# Fitting an antibody Fv to a Serratia DUF2528 protein

The binder, an antibody Fv, covers a surface of helices and loops on a DUF2528 family protein from Serratia. Aspartates are plentiful here, interspersed with glycines and hydrophobic side chains.

Target sequence: MNTIKWYDIIWEAHEDSPVLTVEIDPAVCTLDTLFGINDAFDHADERLAENDGDLLLTVLKMLGAHCFRQAMNDDWLQAGLYDQFRHGHVDGWPPLDGSCGITIINCDAPSIHYSEMHVSEVAR

Starting Fv: VH: QVQLVQSGAEVKKPGASVKVSCKASGYDFKVHRMHWVRQAPGQGLEWMGETIDLPRRITYNEKFKGKATMTRDTSTSTAYMELSSLRSEDTAVYYCTIKIKGPKDEDYWGQGTLVTVSS VL: DIVMTQTPLSLSVTPGQPASISCRSSQSLYLFGINNGLEWYLQKPGQSPKLLIYKRSNRYSGVPDRFSGSGSGTDFTLKISRVEAEDVGVYYCFQSQFNPRTFGQGTKLEIK

Backbone model:
């Protein structure tokens, strides 16, 4: 029952549907760890309730949003995907090198494409 | 407007039980966790525990395990705390409280329920 | 359990003068680089506790700017720049970072 699993977090609304892949070791990534991560950020109770109390799903969505935002930053890409997280340099997150049961395996670098822009005239 | 309205004061004999209620309104009861805090006469505040519906979880301060039982009734938006095997040192005001965390936190307390244990 | 130690336990202050209350935790309140689980409450006589400061330094809605919070790690301070008569009561620090959540012993503030 406590098997290591891989999860894909997908930004489906983005044109390229970028993917973050993580490894979860449930023997180490405990509910207390997941509560600690969710509680570090505003609206923790609401976010958890939106996912019907599924802490892992909640935290993985938060991680996807954060990682894709960082991956669009040239400094993030230049510093390498794991360096900031591996050394605990991201406030509110444990090291994501497996020591807390969460390991980043791969993160696509999303781009802002001009073709995704929509223009409409609005009344003055 | 958020309100937490607690049940009225109780006088109990040693060995009895009491169930304090906390009726919530003005927010989504199922979404937010609730905490219980006690204050013995002339004394400071003590955190007793918290309850949350999603996921269903109760966390007790170890000091109160076996003494306190916290439950929730989502259909009536009411939280309960039952104290069993009452002793004189259980005499205190008991508060329910919630915190809605955001860019600006919101903090709400019930009016308190005095439980007096005397022979 | 994290012990929260307040000093002083009692203050007697002339109106208009400053007051300072110290709160020390028995261990660091950092978790994953965040130290937001430190709060200050005021309990006026006969009332429920009222939040003054959250996230160490953020004033709660309606709290006058003469109240300020500071500190990190294990050492935290509440300051009142000019004490007024309405400030009378018991001040508690509270850590909400780790369970069990714990209050300090309280600091009673009185007017001279």
């Amino acid at each position: 029952m406590n098997t290591i699993k891989w999860y894909d977090i997908i930004w489906e609304a983005h044109e390229d549907s970028p993917v973050l892949t993580v490894e979860i070791d449930p023997a180490v990534c405990t509910l207390d760890t997941l509560f600690g991560i969710n509680d570090a950020f505003d609206h923790a109770d609401e976010r958890l309730a939106e996912n019907d109390g599924d802490l892992l799903l909640t935290v993985l969505k938060m991680l996807g949003a954060h990682c894709f935002r960082q991956a669009m930053n040239d400094d993030w890409l230049q510093a390498g995907l794991y360096d900031q997280f591996r050394h605990g340099h991201v406030d509110g997150w444990p090291p994501l090198d497996g020591s807390c049961g969460i390991t980043i395996i791969n993160c696509d670098a999303p781009s802002i494409h001009y073709s995704e822009m929509h223009v409409s005239e609005v009344a003055r | 407007q958020v309100q937490l309205v607690q049940s009225g004061a109780e006088v109990k004999k040693p060995g009895a039980s009491v169930k304090v209620s906390c009726k919530a309104s003005g927010y989504d009861f199922k979404v937010h966790r609730m905490h219980w805090v006690r204050q013995a006469p002339g004394q400071g505040l003590e955190w007793m525990g918290e309850t949350i519906d999603l996921p269903r979880r109760i966390t007790y301060n170890e000091k109160f395990k076996g003494k306190a039982t916290m439950t929730r009734d989502t259909s009536t938006s009411t939280a309960y705390m039952e104290l069993s095997s009452l002793r004189s040192e259980d005499t205190a005001v008991y508060y329910c409280t919630i915190k809605i965390k955001g860019p600006k936190d919101e903090d709400y307390w019930g009016q308190g329920t005095l439980v007096t244990v005397s022979s | 359990d994290i012990v929260m130690t307040q000093t002083p336990l009692s203050l007697s202050v002339t109106p208009g003068q400053p007051a300072s209350i110290s709160c020390r935790s028995s261990q660091s309140l950092y978790l994953f680089g965040i130290n937001n689980g430190l709060e200050w409450y005021l309990q006026k006589p006969g009332q429920s506790p009222k939040l003054l400061i959250y996230k160490r330094s953020n004033r709660y809605s309606g709290v006058p700017d003469r109240f300020s919070g500071s500190g990190s790690g294990t050492d935290f301070t509440l300051k009142i720049s000019r004490v007024e008569a309405e400030d009378v009561g018991v001040y508690y620090c509270f850590q909400s970072q780790f369970n069990p959540r714990t209050f300090g012993q309280g600091t009673k503030l009185e007017i001279k």

Every structure is a prediction, and every statement about binding is computed from these structures rather than measured. Binder residues carry H: for the heavy chain or L: for the light chain, and target residues have no prefix. Numbering is sequential along each chain.

Each step is compared with the parent sequence, the best design so far. Its mutations are carried forward only if the prediction improves.

## Step 1: H:P55N, L:F32D and L:K55N

Computed binding goes down sharply. In the parent sequence, H:P55 rests against F35 and L48, L:F32 lies along G92, W93 and P94, and L:K55 pairs with D42. The variant cannot be placed reliably, plausibly because it gives up both nonpolar surfaces and a complementary charge.

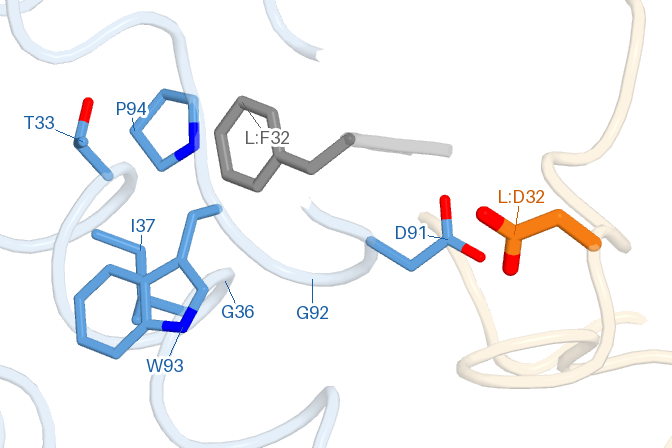
L:F32D is overlaid on the parent pose near I37, W93 and P94, with the old side chain gray, the new one orange and target residues blue. Here and below, any dashes link polar atoms that lie close in one sampled model; the discussion ignores those that don't recur across predictions.

## Step 2: H:R33F, H:G102S and L:I34L

Predicted affinity is essentially unchanged, so the parent sequence stays. H:F33 trades salt bridges to D39 and D45 for contact with F35, H:S102 has no lasting contact, and L:L34 adds A40. A new salt bridge from H:K101 to D39 may offset the missing arginine.

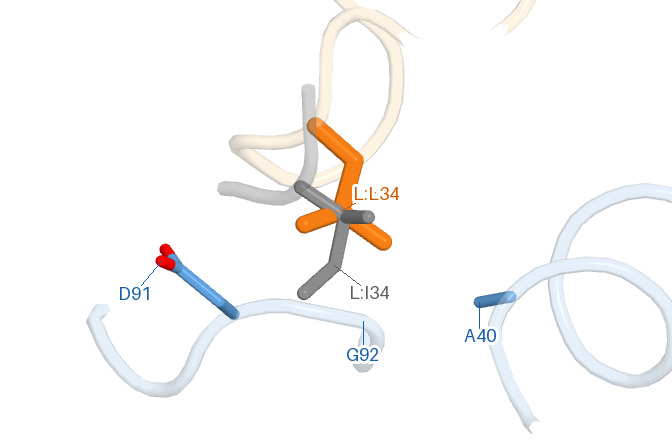
L:I34L is shown beside A40, D91 and G92.

## Step 3: H:I100F, L:F32Y and L:G33K

The predicted effect is positive, and all three are kept. L:Y32 preserves the backbone hydrogen bond to G92 and the ring contacts with W93 and P94. L:K33 lies against D91, which glycine only grazed, and its charge probably suits that acidic neighbor. H:F100 makes no stable contact in this model.

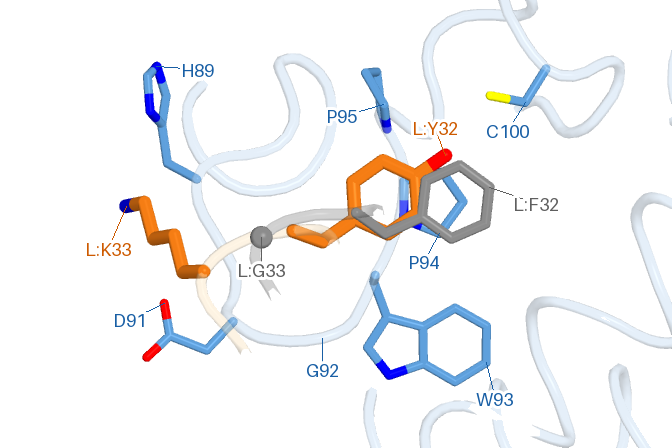
L:F32Y and L:G33K appear with D91, G92, W93 and P94.

## Step 4: H:K101L, L:Y32S and L:K33E

Predicted affinity is much lower, and no dependable pose emerges. H:K101 had hydrogen bonded to H43. Serine removes the ring beside W93 and P94, while glutamate would put a negative charge near D91, so lost packing and repulsion are both likely.

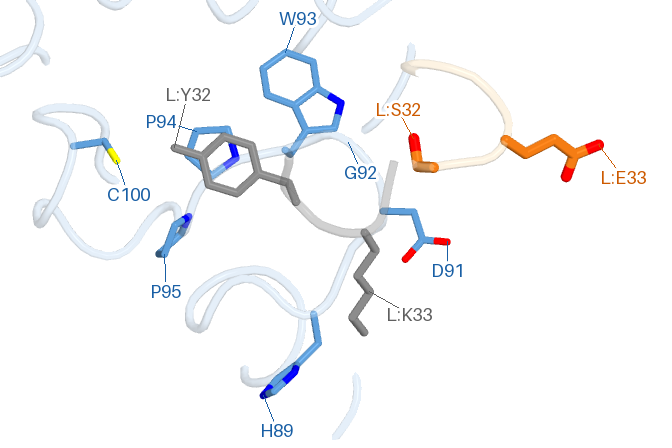
L:Y32S and L:K33E are overlaid on the parent pose near D91, W93 and P94.

## Step 5: H:R33L, H:I52T and L:Y32W

This combination is predicted to be harmful. The pose shifts, H:L33 loses the salt bridges to D39 and D45, and H:T52 loses a faint contact with D45. L:W32 reaches further, to T33, G36 and I37, but the wider contact apparently cannot compensate.

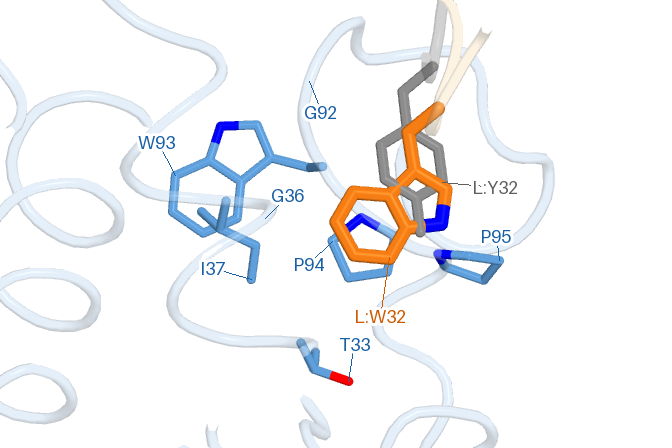
L:Y32W is shown with T33, G36, I37 and W93.

## Step 6: H:R57L and H:P103S

Computed binding goes up, giving a new parent sequence. H:L57 surrenders a salt bridge to D32 but touches L31 as well as F35, suggesting that a nonpolar side chain suits this patch. H:S103, like the proline, only brushes the target.

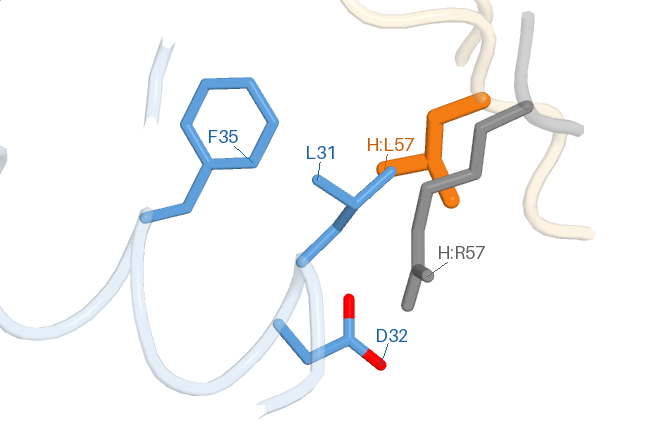
H:R57L appears near L31, D32 and F35, with the old binder laid onto the new pose.

## Step 7: H:R33S, H:L54V and H:L57V

The predicted effect is strongly negative, leaving the pose uncertain. Serine cannot reproduce the salt bridges to D39 and D45. The valines may also fall short where H:L54 reached G53 and H:L57 reached L31 and F35.

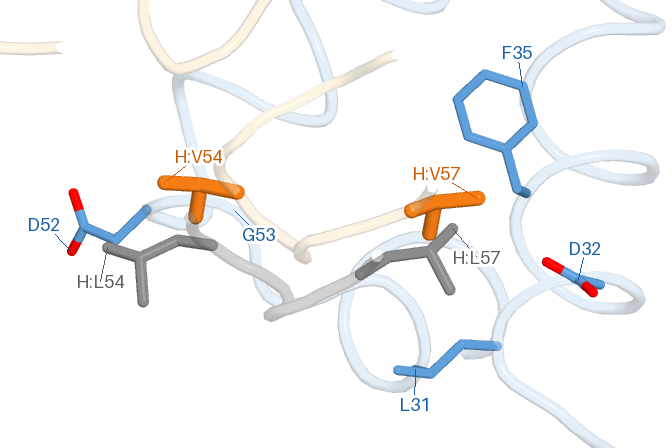
H:L54V and H:L57V are shown with L31, F35, D52 and G53.

## Step 8: H:P55I, L:L31W and L:R101Y

Predicted affinity is higher, and these mutations are carried forward. Where leucine met only G36, L:W31 spans G36, I37 and G92 and hydrogen bonds to the backbone of both glycines. Having no side chain, glycine can let a broad ring approach closely. H:I55 sits against F35, L48 and G53, while L:Y101 has no persistent contact. Either new fit could contribute.

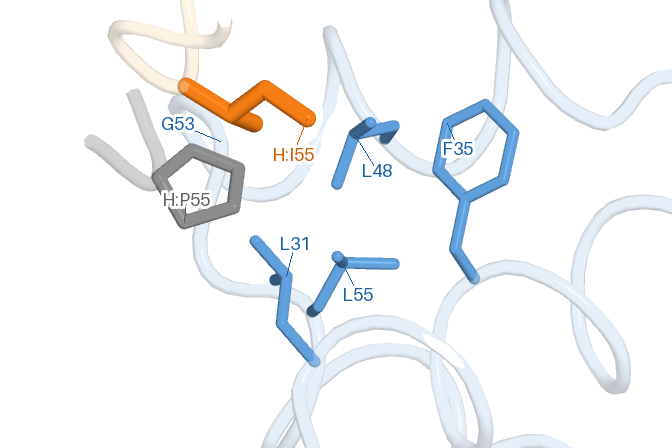
H:P55I appears among F35, L48, G53 and L55.

## Step 9: H:L54W, H:I55F and L:I34D

Computed binding drops steeply, and the model finds no convincing pose. The larger rings may crowd the region around L48 and G53, where leucine and isoleucine fitted. Aspartate also replaces a nonpolar contact with A40, D91 and G92, and could repel D91.

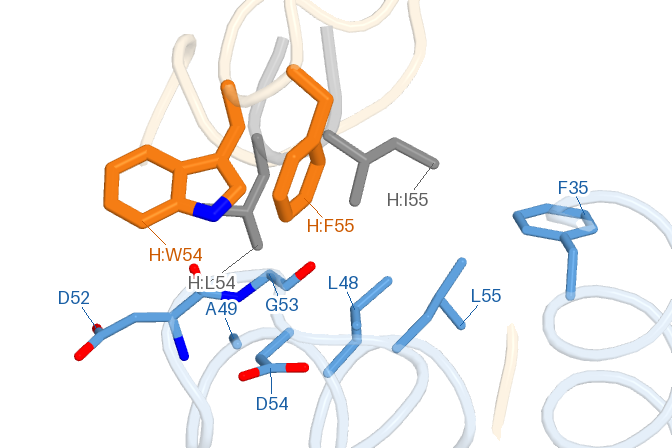
H:L54W and H:I55F are overlaid on the parent pose near F35, L48 and G53.

## Step 10: H:F100I, H:K101D and L:Y32F

Predicted affinity is lower. H:D101 loses the lysine's salt bridge to D39 and lies near the like charge of D42, a probable penalty. H:I100 only grazes D45, whereas phenylalanine by now covers D45 and E46. L:F32 retains the tyrosine's contacts.

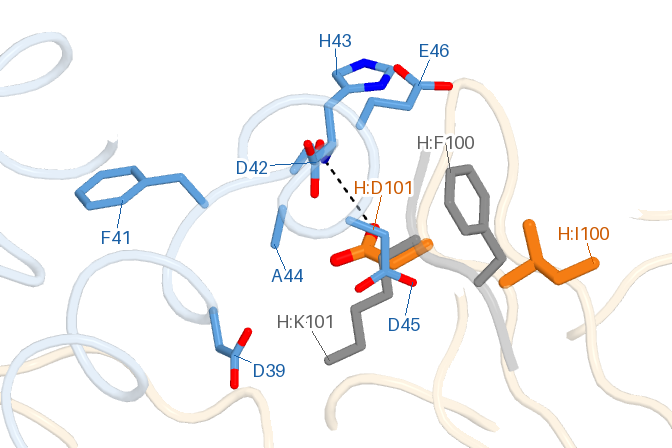
H:K101D and H:F100I are shown with D39, D42, D45 and E46.

## Step 11: H:K101R and L:W31Q

The pair is predicted to be very harmful. H:R101 keeps backbone hydrogen bonds to D45 and E46 but, despite its charge, misses the D39 salt bridge. L:Q31 holds none of the tryptophan's contacts with G36, I37 and G92. Either loss could be responsible.

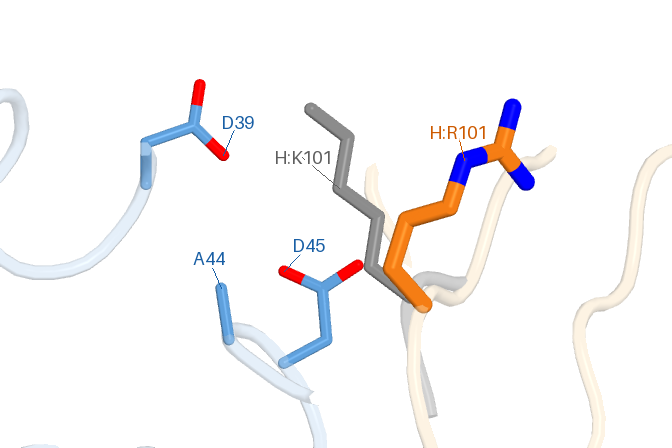
H:K101R appears beside D39, A44 and D45.

## Step 12: L:W31L and L:Y32F

Computed binding goes down markedly. L:L31 only skims G36 and lacks the tryptophan's hydrogen bonds, while L:F32 still engages G92, W93 and P94. Together with step 11, this points to the tryptophan, although neither step isolates it.

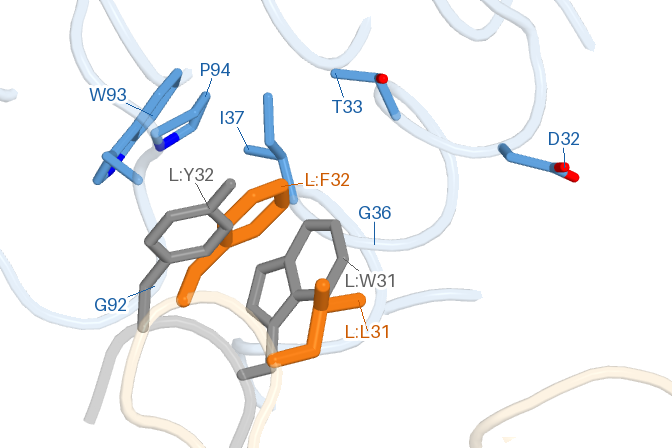
L:W31L and L:Y32F are shown with G36, I37, G92 and W93.

## Step 13: H:F100I, H:K101N and L:Y32F

The predicted effect is negative. H:N101 keeps backbone bonding to D45 but has no salt bridge to D39. H:I100 again loses packing, and L:F32 keeps its contacts. Since a neutral residue also fares poorly, repulsion alone probably does not explain step 10.

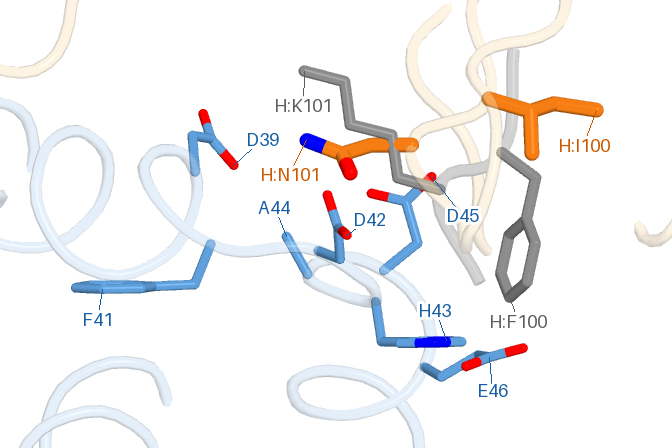
H:K101N and H:F100I appear with D39, A44, D45 and E46.

## Step 14: H:L54W, H:K101H and L:Y32D

Predicted affinity is far lower, with no trustworthy pose. Mostly neutral histidine is unlikely to replace lysine at D39, aspartate removes the ring beside W93, and tryptophan may be too bulky near G53.

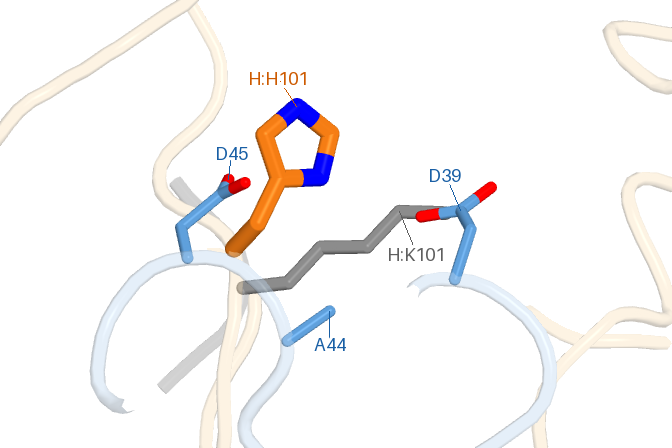
H:K101H is overlaid on the parent pose near D39, A44 and D45.

## Step 15: H:F100I, H:S103P and L:Y32F

Restoring these starting residues is predicted to be harmful. H:P103 touches H43 but loses the hydrogen bonds that serine now makes to H43 and E46. H:I100 loosens its contact with D45 and E46, while L:F32 changes little. The neighbors of H:K101 therefore seem to matter too.

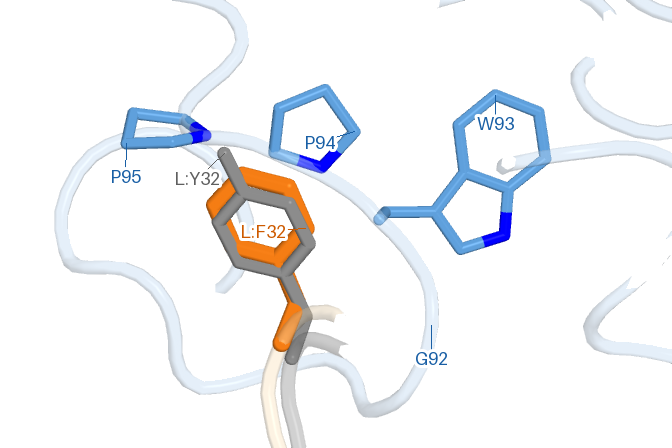
L:Y32F is shown against G92, W93, P94 and P95.

## Step 16: H:D28T, H:I55M and L:Y30L

Computed binding goes up, and the variant becomes the parent sequence. Flexible H:M55 keeps F35, L48 and G53 and also reaches the target's L55. Neither of the other positions makes steady contact before or after. However, H:K30 gains a salt bridge to D52 and a hydrogen bond to the A49 backbone, perhaps helped by removal of the nearby H:D28 charge.

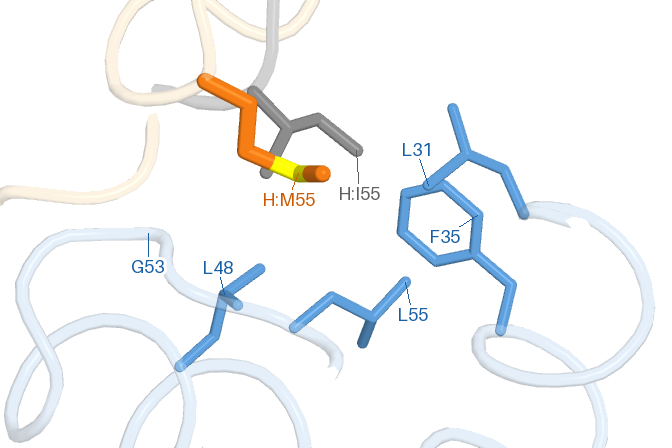
H:I55M appears among F35, L48, G53 and L55.

## Step 17: H:I52L, L:Y32D and L:I34L

The predicted effect is large and negative. L:D32 hydrogen bonds to the backbone of G92 and W93 but loses the ring's packing from G92 through P95, and H:L52 leaves F35. L:L34 adds G92 and appeared tolerable in step 2, so the other mutations are likelier causes.

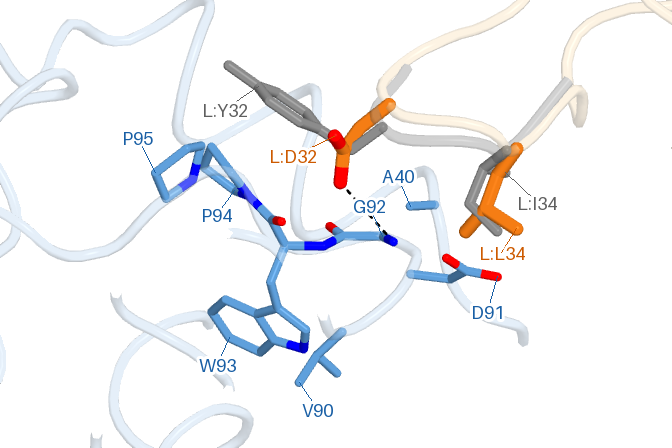
L:Y32D and L:I34L are shown with A40, D91, G92 and W93.

## The final design

The best design comes from step 16 and includes the mutations of steps 3, 6 and 8. Its predicted affinity is far higher than that of the starting Fv, and its interface is modelled with confidence.

Final Fv: VH: QVQLVQSGAEVKKPGASVKVSCKASGYTFKVHRMHWVRQAPGQGLEWMGETIDLMRLITYNEKFKGKATMTRDTSTSTAYMELSSLRSEDTAVYYCTIKFKGSKDEDYWGQGTLVTVSS VL: DIVMTQTPLSLSVTPGQPASISCRSSQSLLWYKINNGLEWYLQKPGQSPKLLIYKRSNRYSGVPDRFSGSGSGTDFTLKISRVEAEDVGVYYCFQSQFNPYTFGQGTKLEIK

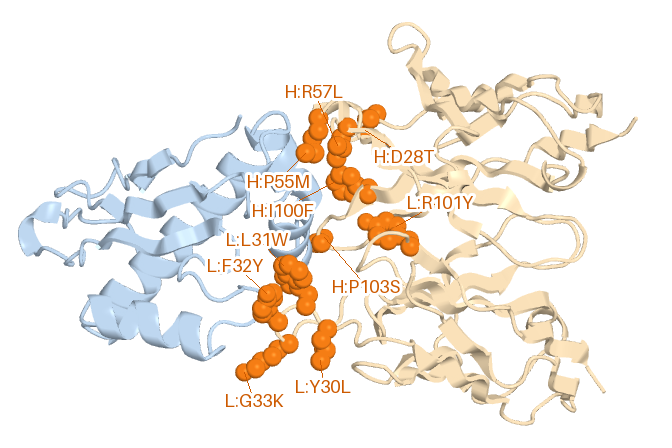
The final complex has the target in pale blue, the binder in pale orange and side chains that differ from the start as orange spheres.

## What this target wants from a binder

Because mutations came in groups, preferences at single positions are inferences. In the first light-chain loop, the predictions favor tryptophan at L:31 against G36, I37 and G92, and an aromatic ring at L:32, preferably tyrosine, along G92 to P95. Beside them, L:K33 and L:I34 cover D91.

At the acidic center, they favor lysine at H:101, pairing with D39 and bonding through its backbone to A44 and D45, supported by H:F100 and H:S103. H:K30, H:R33 and L:K55 supply further salt bridges, although H:R33 appears replaceable in one combination. The patch around F35, L48 and G53 seems to prefer nonpolar, nonaromatic side chains with enough reach, namely H:I52, H:L54, H:M55 and H:L57.

The predictions disfavor acidic residues at L:32 through L:34 or H:101, loss of the rings at L:31 and L:32, and combinations that shorten H:54 and H:57 or put bulky rings at H:54 and H:55.